# Editing a nanobody against the sigma factor SigW

A tryptophan, set among other aromatic and charged side chains on a helical surface, is the landmark of this site. The target is the ECF RNA polymerase sigma factor SigW from Prevotellaceae (possibly one domain of it), and the binder is a 119-residue nanobody. All structures and outcomes here are computed by comparing modelled interfaces, not measured.

Target sequence: MAVKINFRPSLRKLSDEELMGRVRRTGDEKAFDELYRRYARRLHGFFFRMLGREEQLAADFTQELFLRVWAARGRYECGRELCPWFFTMAYNLCRNEYRFRNIAVGFAEEVRGGPETYEEQPELRMDVRMFDRELSALLDKLPPEQRVLFALRYEEELTVPQLAEVMGIPEGTVKSRLHYLLQYLRKKLKVYETL

Starting nanobody: QVQLQESGGGLVQAGGSLRLSCAASGITISKAFAAWYRQTPGKQRERIAIILMGGTTNYVDSVKGRFTISRDDAKNTMYLQMNSLIPEDTAVYYCNLDGVINGDYQVFWGRGTQVTVSS

In silico complex, binder last:
Amino acid sequence: MAVKINFRPSLRKLSDEELMGRVRRTGDEKAFDELYRRYARRLHGFFFRMLGREEQLAADFTQELFLRVWAARGRYECGRELCPWFFTMAYNLCRNEYRFRNIAVGFAEEVRGGPETYEEQPELRMDVRMFDRELSALLDKLPPEQRVLFALRYEEELTVPQLAEVMGIPEGTVKSRLHYLLQYLRKKLKVYETL
Amino acid sequence: QVQLQESGGGLVQAGGSLRLSCAASGITISKAFAAWYRQTPGKQRERIAIILMGGTTNYVDSVKGRFTISRDDAKNTMYLQMNSLIPEDTAVYYCNLDGVINGDYQVFWGRGTQVTVSS
């Protein structure tokens, strides 16, 4: 007698949260591999930008992150958004690495440590394409915590509530740090606009 | 205690093939991330291939299409099949297992095996 077993839908059709639910409930290694496929390049890029643009270090941190996700699979809360959970682990790994390197972790308060005054030059405008290169250079000079804040908000597109969860700070603090960081960047980029 | 024992390195002419093996004890390869790294003198160790718990593989561009990572779970052994070898593949090759043992993330390395590709 032939027993027909319905194998299901392609793992590629499942949501991130459905995949992680399978990983939690049954240790589904194929579902875990699909999560790796979806997130590995994005997380690698994040680590690459946050940890000095070192390719092998970014690969190693990505590998470590996924193993820590696997180890923590029993603590995954059903229905929790997976992307913020992954980036909470990524953020913690970056912070641990910064402490290991004895890298000073500055924040928006240091960036705004004086009156922020700028004077507009209404007759000058810059090419937006030049603007992108100057922004990248400015980002590379930021203290690590500010660079991470920018990356999580604008490169990874986390919402303010998600960012507060990831960084373990109140939403009001996230908003104020973003406000001052953007003011600093705008002031610095306005210098390029006048040139 | 975790031990990794590499074998299969040696001297080979360009265009030739080698198969590296890494036998593991004290850790189950299928419950770890298993990878091959290589290192040339004066450079950082580079991960070139990885195989995930579910069997998915990934390669750096310089070896993609030429190298194949695999594992035999019954033998608890990982392999690297290296085809179309070029002198630039000359390096010490290391097997690596990253896993969680007793709730802790741990990294294990073999002692390395030399691969030399002559022109």
């Amino acid at each position: 007698m032939a027993v027909k077993i319905n194998f299901r839908p392609s793992l590629r059709k499942l949501s991130d949260e459905e995949l992680m639910g399978r990983v939690r409930r049954t240790g589904d290694e194929k579902a875990f591999d699909e999560l790796y496929r979806r997130y590995a390049r994005r997380l690698h890029g994040f680590f690459f930008r946050m940890l000095g643009r070192e390719e092998q270090l970014a690969a190693d941190f990505t590998q470590e992150l996924f193993l820590r996700v696997w180890a923590a699979r029993g603590r995954y809360e059903c229905g929790r958004e997976l992307c913020p959970w992954f980036f909470t682990m990524a953020y913690n790994l970056c912070r641990n690495e910064y402490r290991f390197r004895n890298i000073a972790v500055g924040f928006a308060e240091e960036v705004r440590g004086g009156p922020e005054t700028y004077e507009e030059q209404p007759e000058l405008r810059m090419d937006v394409r030049m603007f992108d290169r100057e922004l990248s250079a400015l980002l590379d000079k930021l203290p690590p915590e500010q660079r991470v804040l920018f990356a999580l908000r604008y490169e990874e597109e986390l919402t303010v509530p998600q960012l507060a969860e990831v960084m373990g700070i109140p939403e009001g603090t996230v908003k104020s740090r973003l406000h001052y960081l953007l003011q600093y960047l705008r002031k610095k980029l306005k210098v390029y606009e006048t040139l | 205690q975790v031990q990794l024992q590499e074998s299969g390195g040696g001297l080979v002419q360009a265009g030739g093939s080698l198969r590296l093996s890494c036998a593991a004890s004290g850790i189950t390869i299928s419950k770890a991330f298993a990878a091959w790294y290589r290192q040339t003198p004066g450079k950082q160790r580079e991960r070139i291939a990885i195989i995930l718990m579910g069997g998915t593989t990934n390669y750096v561009d310089s070896v993609k299409g030429r190298f194949t990572i695999s594992r035999d779970d019954a033998k608890n052994t990982m392999y690297l099949q290296m085809n179309s070898l070029i002198p630039e593949d000359t390096a010490v090759y290391y097997c690596n297992l990253d896993g969680v043992i007793n709730g802790d993330y741990q990294v294990f390395w073999g002692r390395g095996t030399q691969v030399t590709v002559s022109s």

Residues are numbered sequentially along each chain, without an antibody numbering scheme. Each round edits the parent sequence, meaning the best design so far. Edits always belong to the binder.

## Round 1

What does G99T, in CDR3, do?

Result: Predicted binding is improved, and T99 is carried forward. Like the glycine, it only grazes target L67, while neighbouring binder V100 gains contact with target R68. Threonine may restrict the loop's flexibility, since its own contacts explain little.

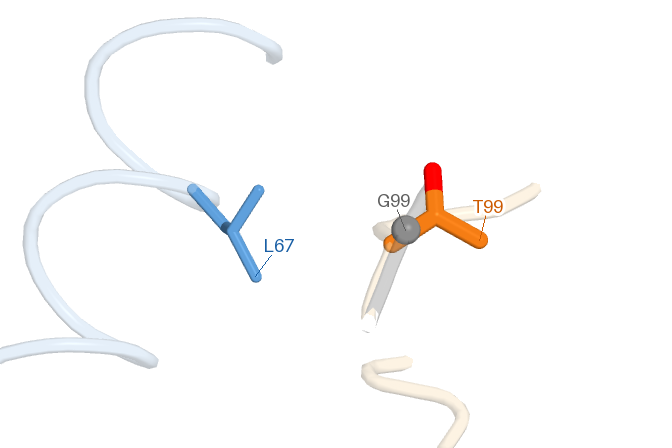
G99T beside target L67, with the old side chain in gray, the new one in orange and target residues in blue. Throughout, dashed lines are the polar contacts of just the one model drawn; only those that persist from model to model count as bonds in the text.

## Round 2

How do L52R in CDR2 and G103E in CDR3 fare together?

Result: Predicted binding is greatly reduced, so both are dropped. In the parent sequence, L52 lies against target D33 and Y36, and the G103 backbone hydrogen-bonds to target R68. The variant cannot be placed reliably on the target. Arginine may fit poorly, or glutamate may disturb a turn that needs glycine; either could be responsible.

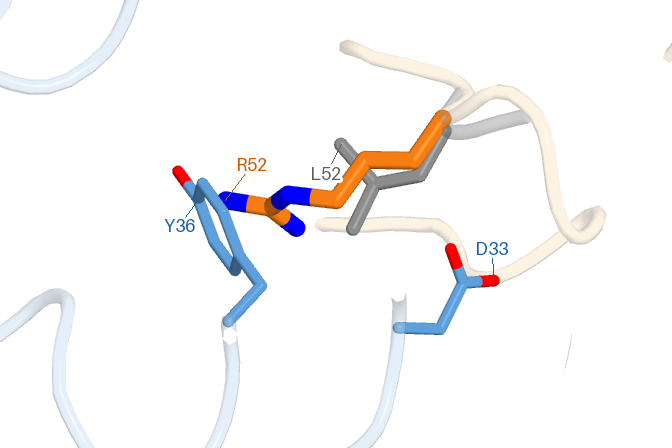
L52R, overlaid on the earlier design's pose, with target D33 and Y36.

## Round 3

What follows from D104E and Y105M, both in CDR3?

Result: The pair is predicted to be beneficial and enters the parent sequence. Neither acid at binder position 104 makes a lasting target contact. M105 rests on target E64 and L67, as the tyrosine does, and binder V100 loses its contact with target R68. The flexible methionine may fit more easily, but the contacts do not account for the gain.

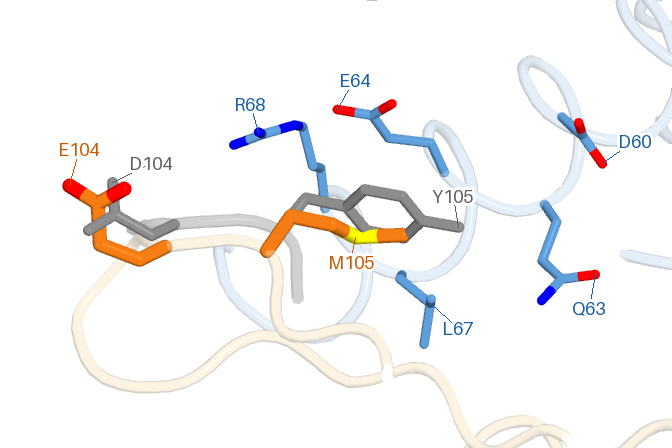
Y105M and D104E near target D60, Q63, E64, L67 and R68.

## Round 4

What happens with G54S in CDR2 and T99L in CDR3?

Result: These edits are predicted to be strongly deleterious and are discarded. Binder G54 makes backbone hydrogen bonds to target K30 and D33. Serine instead touches target E29 and keeps a hydrogen bond to D33, but binder G55 and T56 lose their backbone bonds to that aspartate. L99 still only skims target L67, and binder V100 regains target R68. A distorted CDR2 turn is the likelier cause, although G54S is not tested alone.

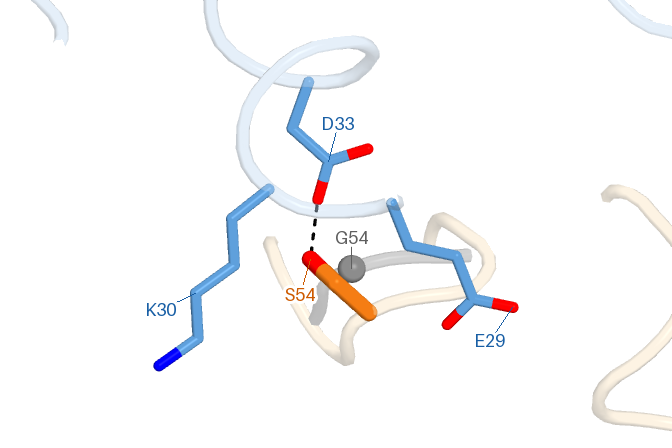
G54S with target E29, K30 and D33.

## Round 5

What if M105Y restores the CDR3 tyrosine while E104 stays?

Result: Predicted binding is reduced, and M105 remains. Both side chains cover target E64 and L67, and binder V100 again reaches target R68, so no lost contact explains the decline. The reversal does suggest that methionine contributes to the gain in round 3.

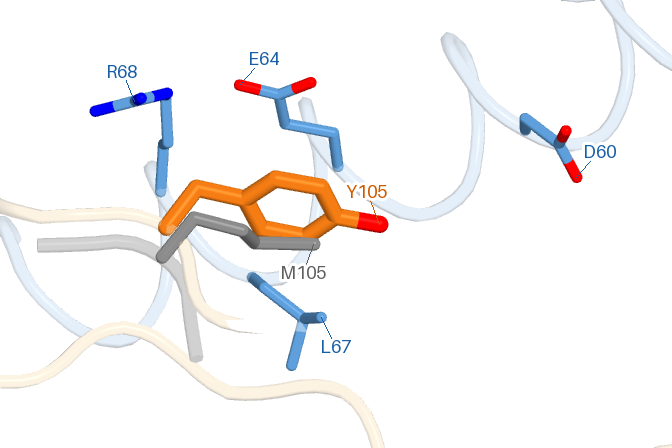
M105Y with target D60, E64, L67 and R68.

## Round 6

How does V100T, in CDR3, compare with the parent sequence?

Result: The edit is predicted to be deleterious, so valine stays. V100 packs against target L67 and A71, whereas threonine retains only A71. The two side chains are similar in shape, which suggests that a hydroxyl is a poor substitute for a methyl on this nonpolar patch.

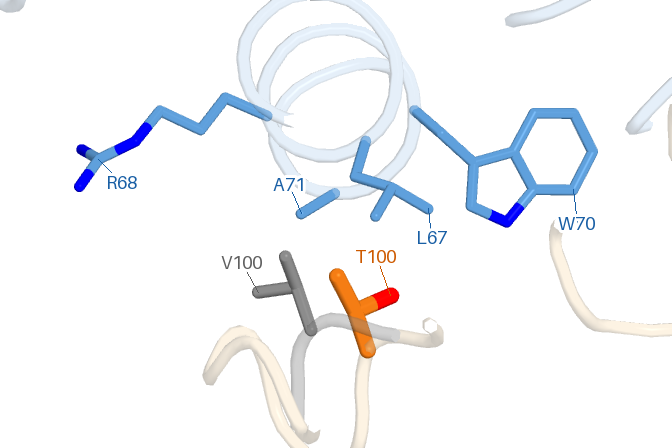
V100T with target L67, R68, W70 and A71.

## Round 7

What do S30D and F33L do in CDR1?

Result: Together they reduce predicted binding, and neither is kept. Binder F33 spans target F32, Y36, Q63, F66 and L67, while leucine reaches only Q63 and L67. Binder position 30 just brushes target E29 either way. Lost aromatic packing is a plausible cause, though placing an acid near E29 could also cost something.

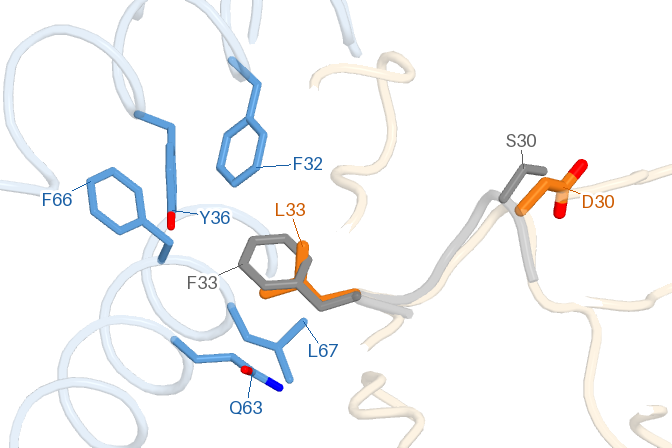
F33L and S30D, shown with target F32, Y36, Q63, F66 and L67.

## Round 8

What is the effect of M105K in CDR3?

Result: Predicted binding is essentially unchanged, and the parent sequence stands. Lysine still lies along target E64 and adds a salt bridge to it, but gives up methionine's contact with target L67. The charge pair appears to offset the lost hydrophobic packing and no more.

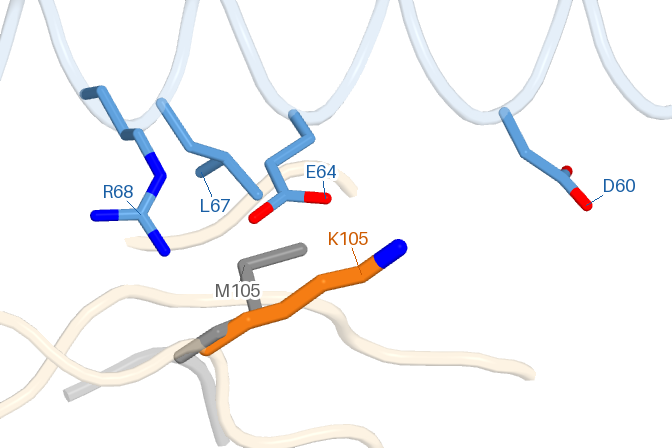
M105K with target D60, E64, L67 and R68.

## Round 9

How does CDR2 respond to L52G with T56V?

Result: Predicted binding is sharply reduced, and both edits are set aside. No dependable pose emerges. Glycine removes the side chain that meets target D33 and Y36, and valine lacks the hydroxyl through which binder T56 hydrogen-bonds to D33. Either loss could loosen the loop's hold.

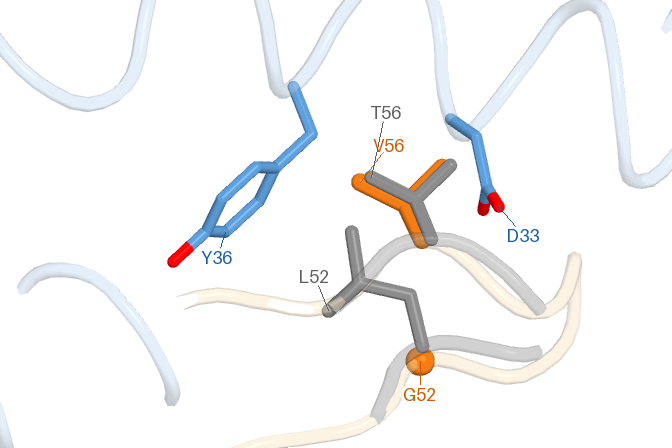
T56V and L52G, overlaid on the earlier design's pose, with target D33 and Y36.

## Round 10

What does I50H, at the start of CDR2, change?

Result: The edit is predicted to be neutral and is not adopted. Isoleucine packs against target Q63, while histidine makes only glancing contact with Q63 and Y36. The isoleucine's packing therefore seems to contribute little.

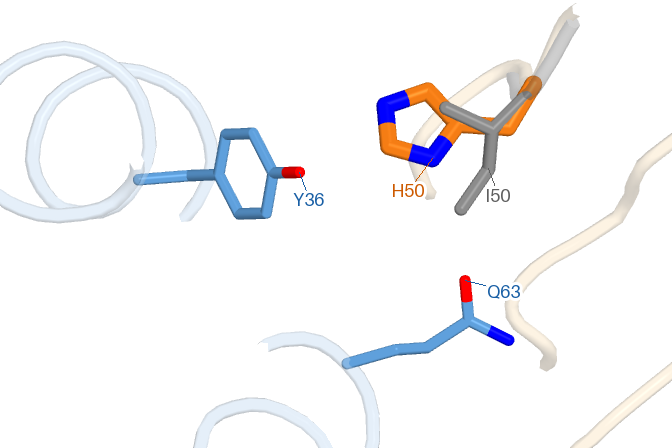
I50H with target Y36 and Q63.

## Round 11

What comes of S30G in CDR1 with M53V in CDR2?

Result: Predicted binding is reduced, leaving the parent sequence as it is. Binder position 30 stays at the fringe of target E29. Valine keeps methionine's contacts with target E29 and W70 and adds F32, while binder N96 gains a hydrogen bond to target Q63. These contacts do not explain the loss; a looser CDR1 or a poorer fit of the shorter valine might.

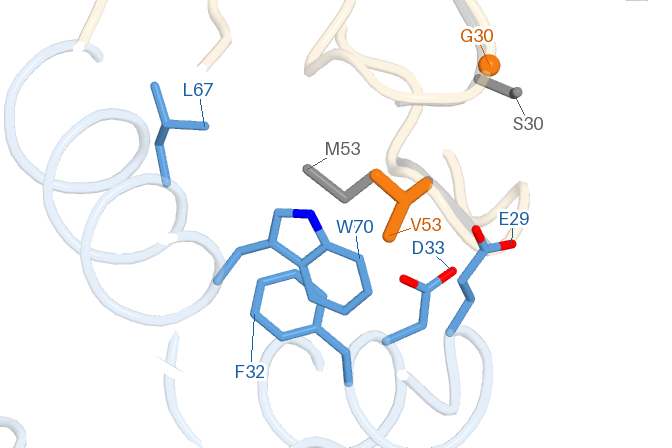
M53V and S30G, shown with target E29, F32, D33, L67 and W70.

## Round 12

How does L52I fare in CDR2?

Result: Predicted binding is about the same, so leucine is retained. Isoleucine preserves the contacts with target D33 and Y36 and adds F32, and binder T56 now touches target R37. Either branched hydrophobic side chain seems able to fill this space.

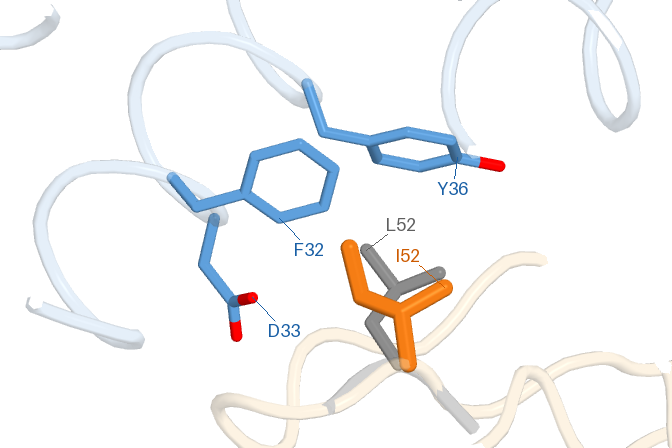
L52I with target F32, D33 and Y36.

## Round 13

What does D98S do in CDR3?

Result: This edit improves predicted binding, and S98 joins the parent sequence. Aspartate and serine both hydrogen-bond to target Q63, so the contacts alone give no explanation. Serine may supply that bond without the cost of bringing a charge close to a face that carries the acidic D60 and E64.

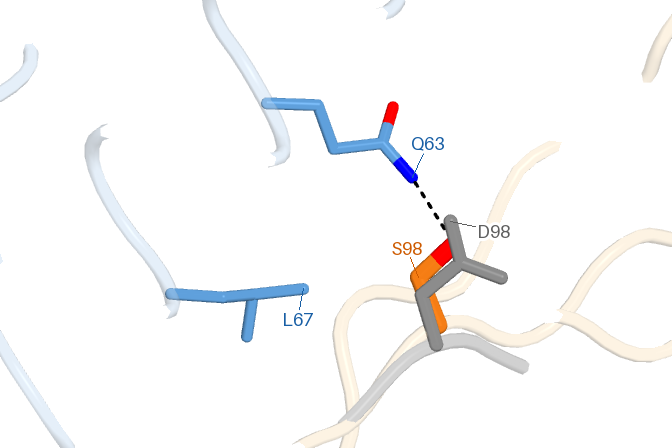
D98S with target Q63 and L67.

## Round 14

What happens when CDR2 receives T56K?

Result: The edit is predicted to be highly deleterious and is dropped. Lysine keeps the backbone hydrogen bond and packing with target D33 but loses threonine's side-chain hydrogen bond, and it forms no salt bridge in return. It also lies against target R37, a like charge, while binder M53 loses contact with target F32. The missing hydroxyl and charge repulsion probably both matter.

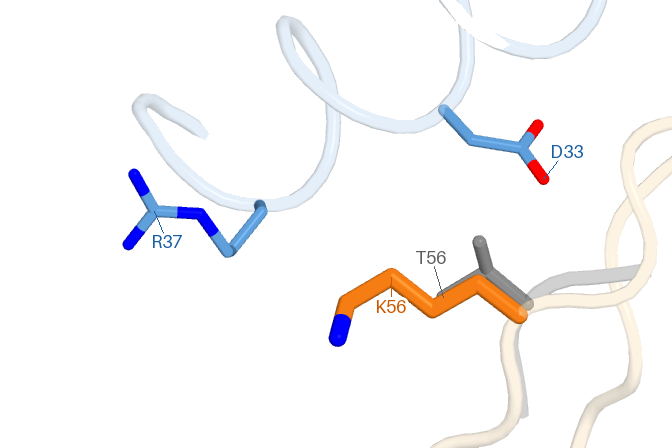
T56K with target D33 and R37.

## Round 15

How do F33Y in CDR1 and M105Y in CDR3 perform together?

Result: Predicted binding is improved, and both tyrosines are carried forward. In this parent sequence, binder F33 contacts target F32, Q63, F66 and L67. Tyrosine keeps F66 and L67 and trades the others for Y36. Binder position 105 stays on target E64 and L67. Because M105Y alone is predicted to be deleterious in round 5, F33Y may drive the gain, but it is not isolated, and the background now includes S98.

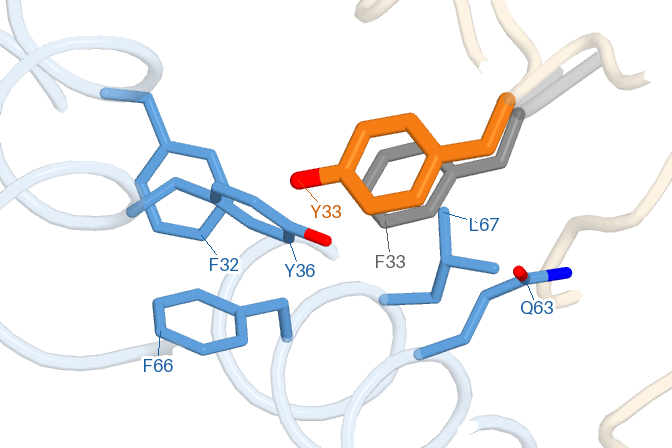
F33Y with target F32, Y36, Q63, F66 and L67.

## Round 16

What follows from S30R in CDR1 and T99V in CDR3?

Result: The pair is predicted to be neutral, and neither edit is kept. Arginine turns a marginal contact with target E29 into a salt bridge, while valine, like threonine, hardly meets target L67. A salt bridge at the rim may be worth little in competition with water, or the edits may cancel.

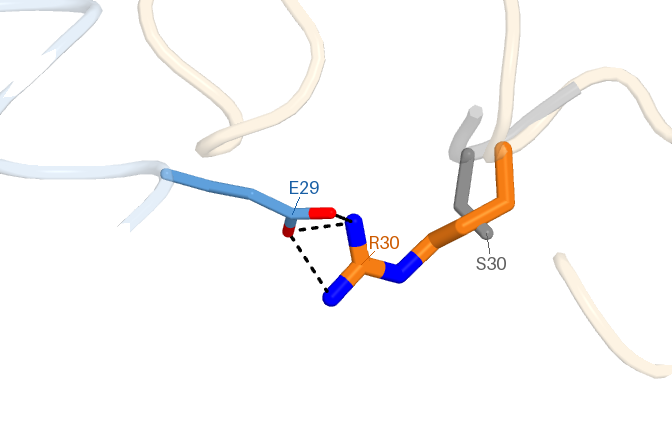
S30R with target E29.

## Round 17

What is the effect of Y105R in CDR3?

Result: Predicted binding is reduced, so tyrosine stays. Arginine retains contact with target E64 and forms a salt bridge to it but leaves target L67, and binder Y33 loses its packing against target Y36. As with lysine, charge comes in exchange for nonpolar contact, and here it apparently fails to cover the loss.

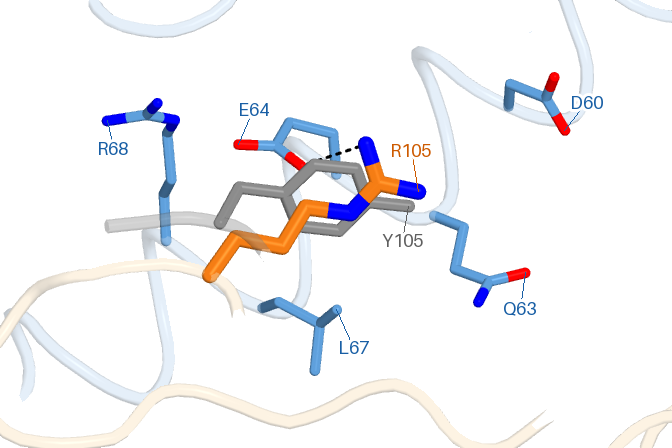
Y105R with target D60, Q63, E64, L67 and R68.

## The final design

The best design comes from round 15. It differs from the start by F33Y, D98S, G99T and D104E, with position 105 back at tyrosine. Its predicted binding is greatly improved over the start, and its interface is modelled with confidence.

Final nanobody: QVQLQESGGGLVQAGGSLRLSCAASGITISKAYAAWYRQTPGKQRERIAIILMGGTTNYVDSVKGRFTISRDDAKNTMYLQMNSLIPEDTAVYYCNLSTVINGEYQVFWGRGTQVTVSS

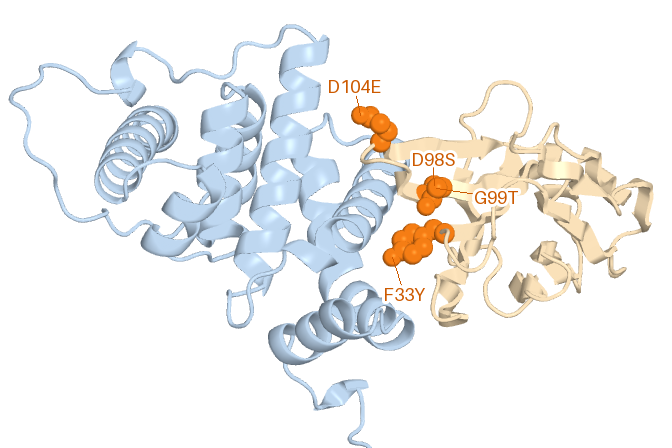
The final complex, with the target in pale blue, the binder in pale orange and the side chains that differ from the start as orange spheres.

## What this target wants from a binder

The predictions favor a CDR2 turn that grips target D33 through the backbone of binder G54, G55 and T56 and the hydroxyl of T56. Beside it, they favor leucine or isoleucine at binder position 52, against target Y36, and retaining M53 against target E29 and W70.

Around target L67, they favor an aromatic ring at binder position 33 that also reaches target Y36 and F66, a nonpolar valine at 100, and tyrosine or methionine at 105, depending on the background. Serine is preferred to aspartate at binder position 98, facing target Q63, and threonine to glycine at 99. The binder's framework contacts go untested: Y37 with target D60, Q44 and E46 with Q56, and R47 with Q56 and Q63.

The predictions argue against lysine at binder position 56 and threonine at 100. They also suggest caution in replacing G54 or G103, shrinking the ring at 33, or putting arginine or glycine at 52, although that evidence comes from paired edits. New salt bridges to target E29 or E64 bring no predicted gain in the variants tried, so the existing hydrogen bonds and nonpolar packing deserve priority.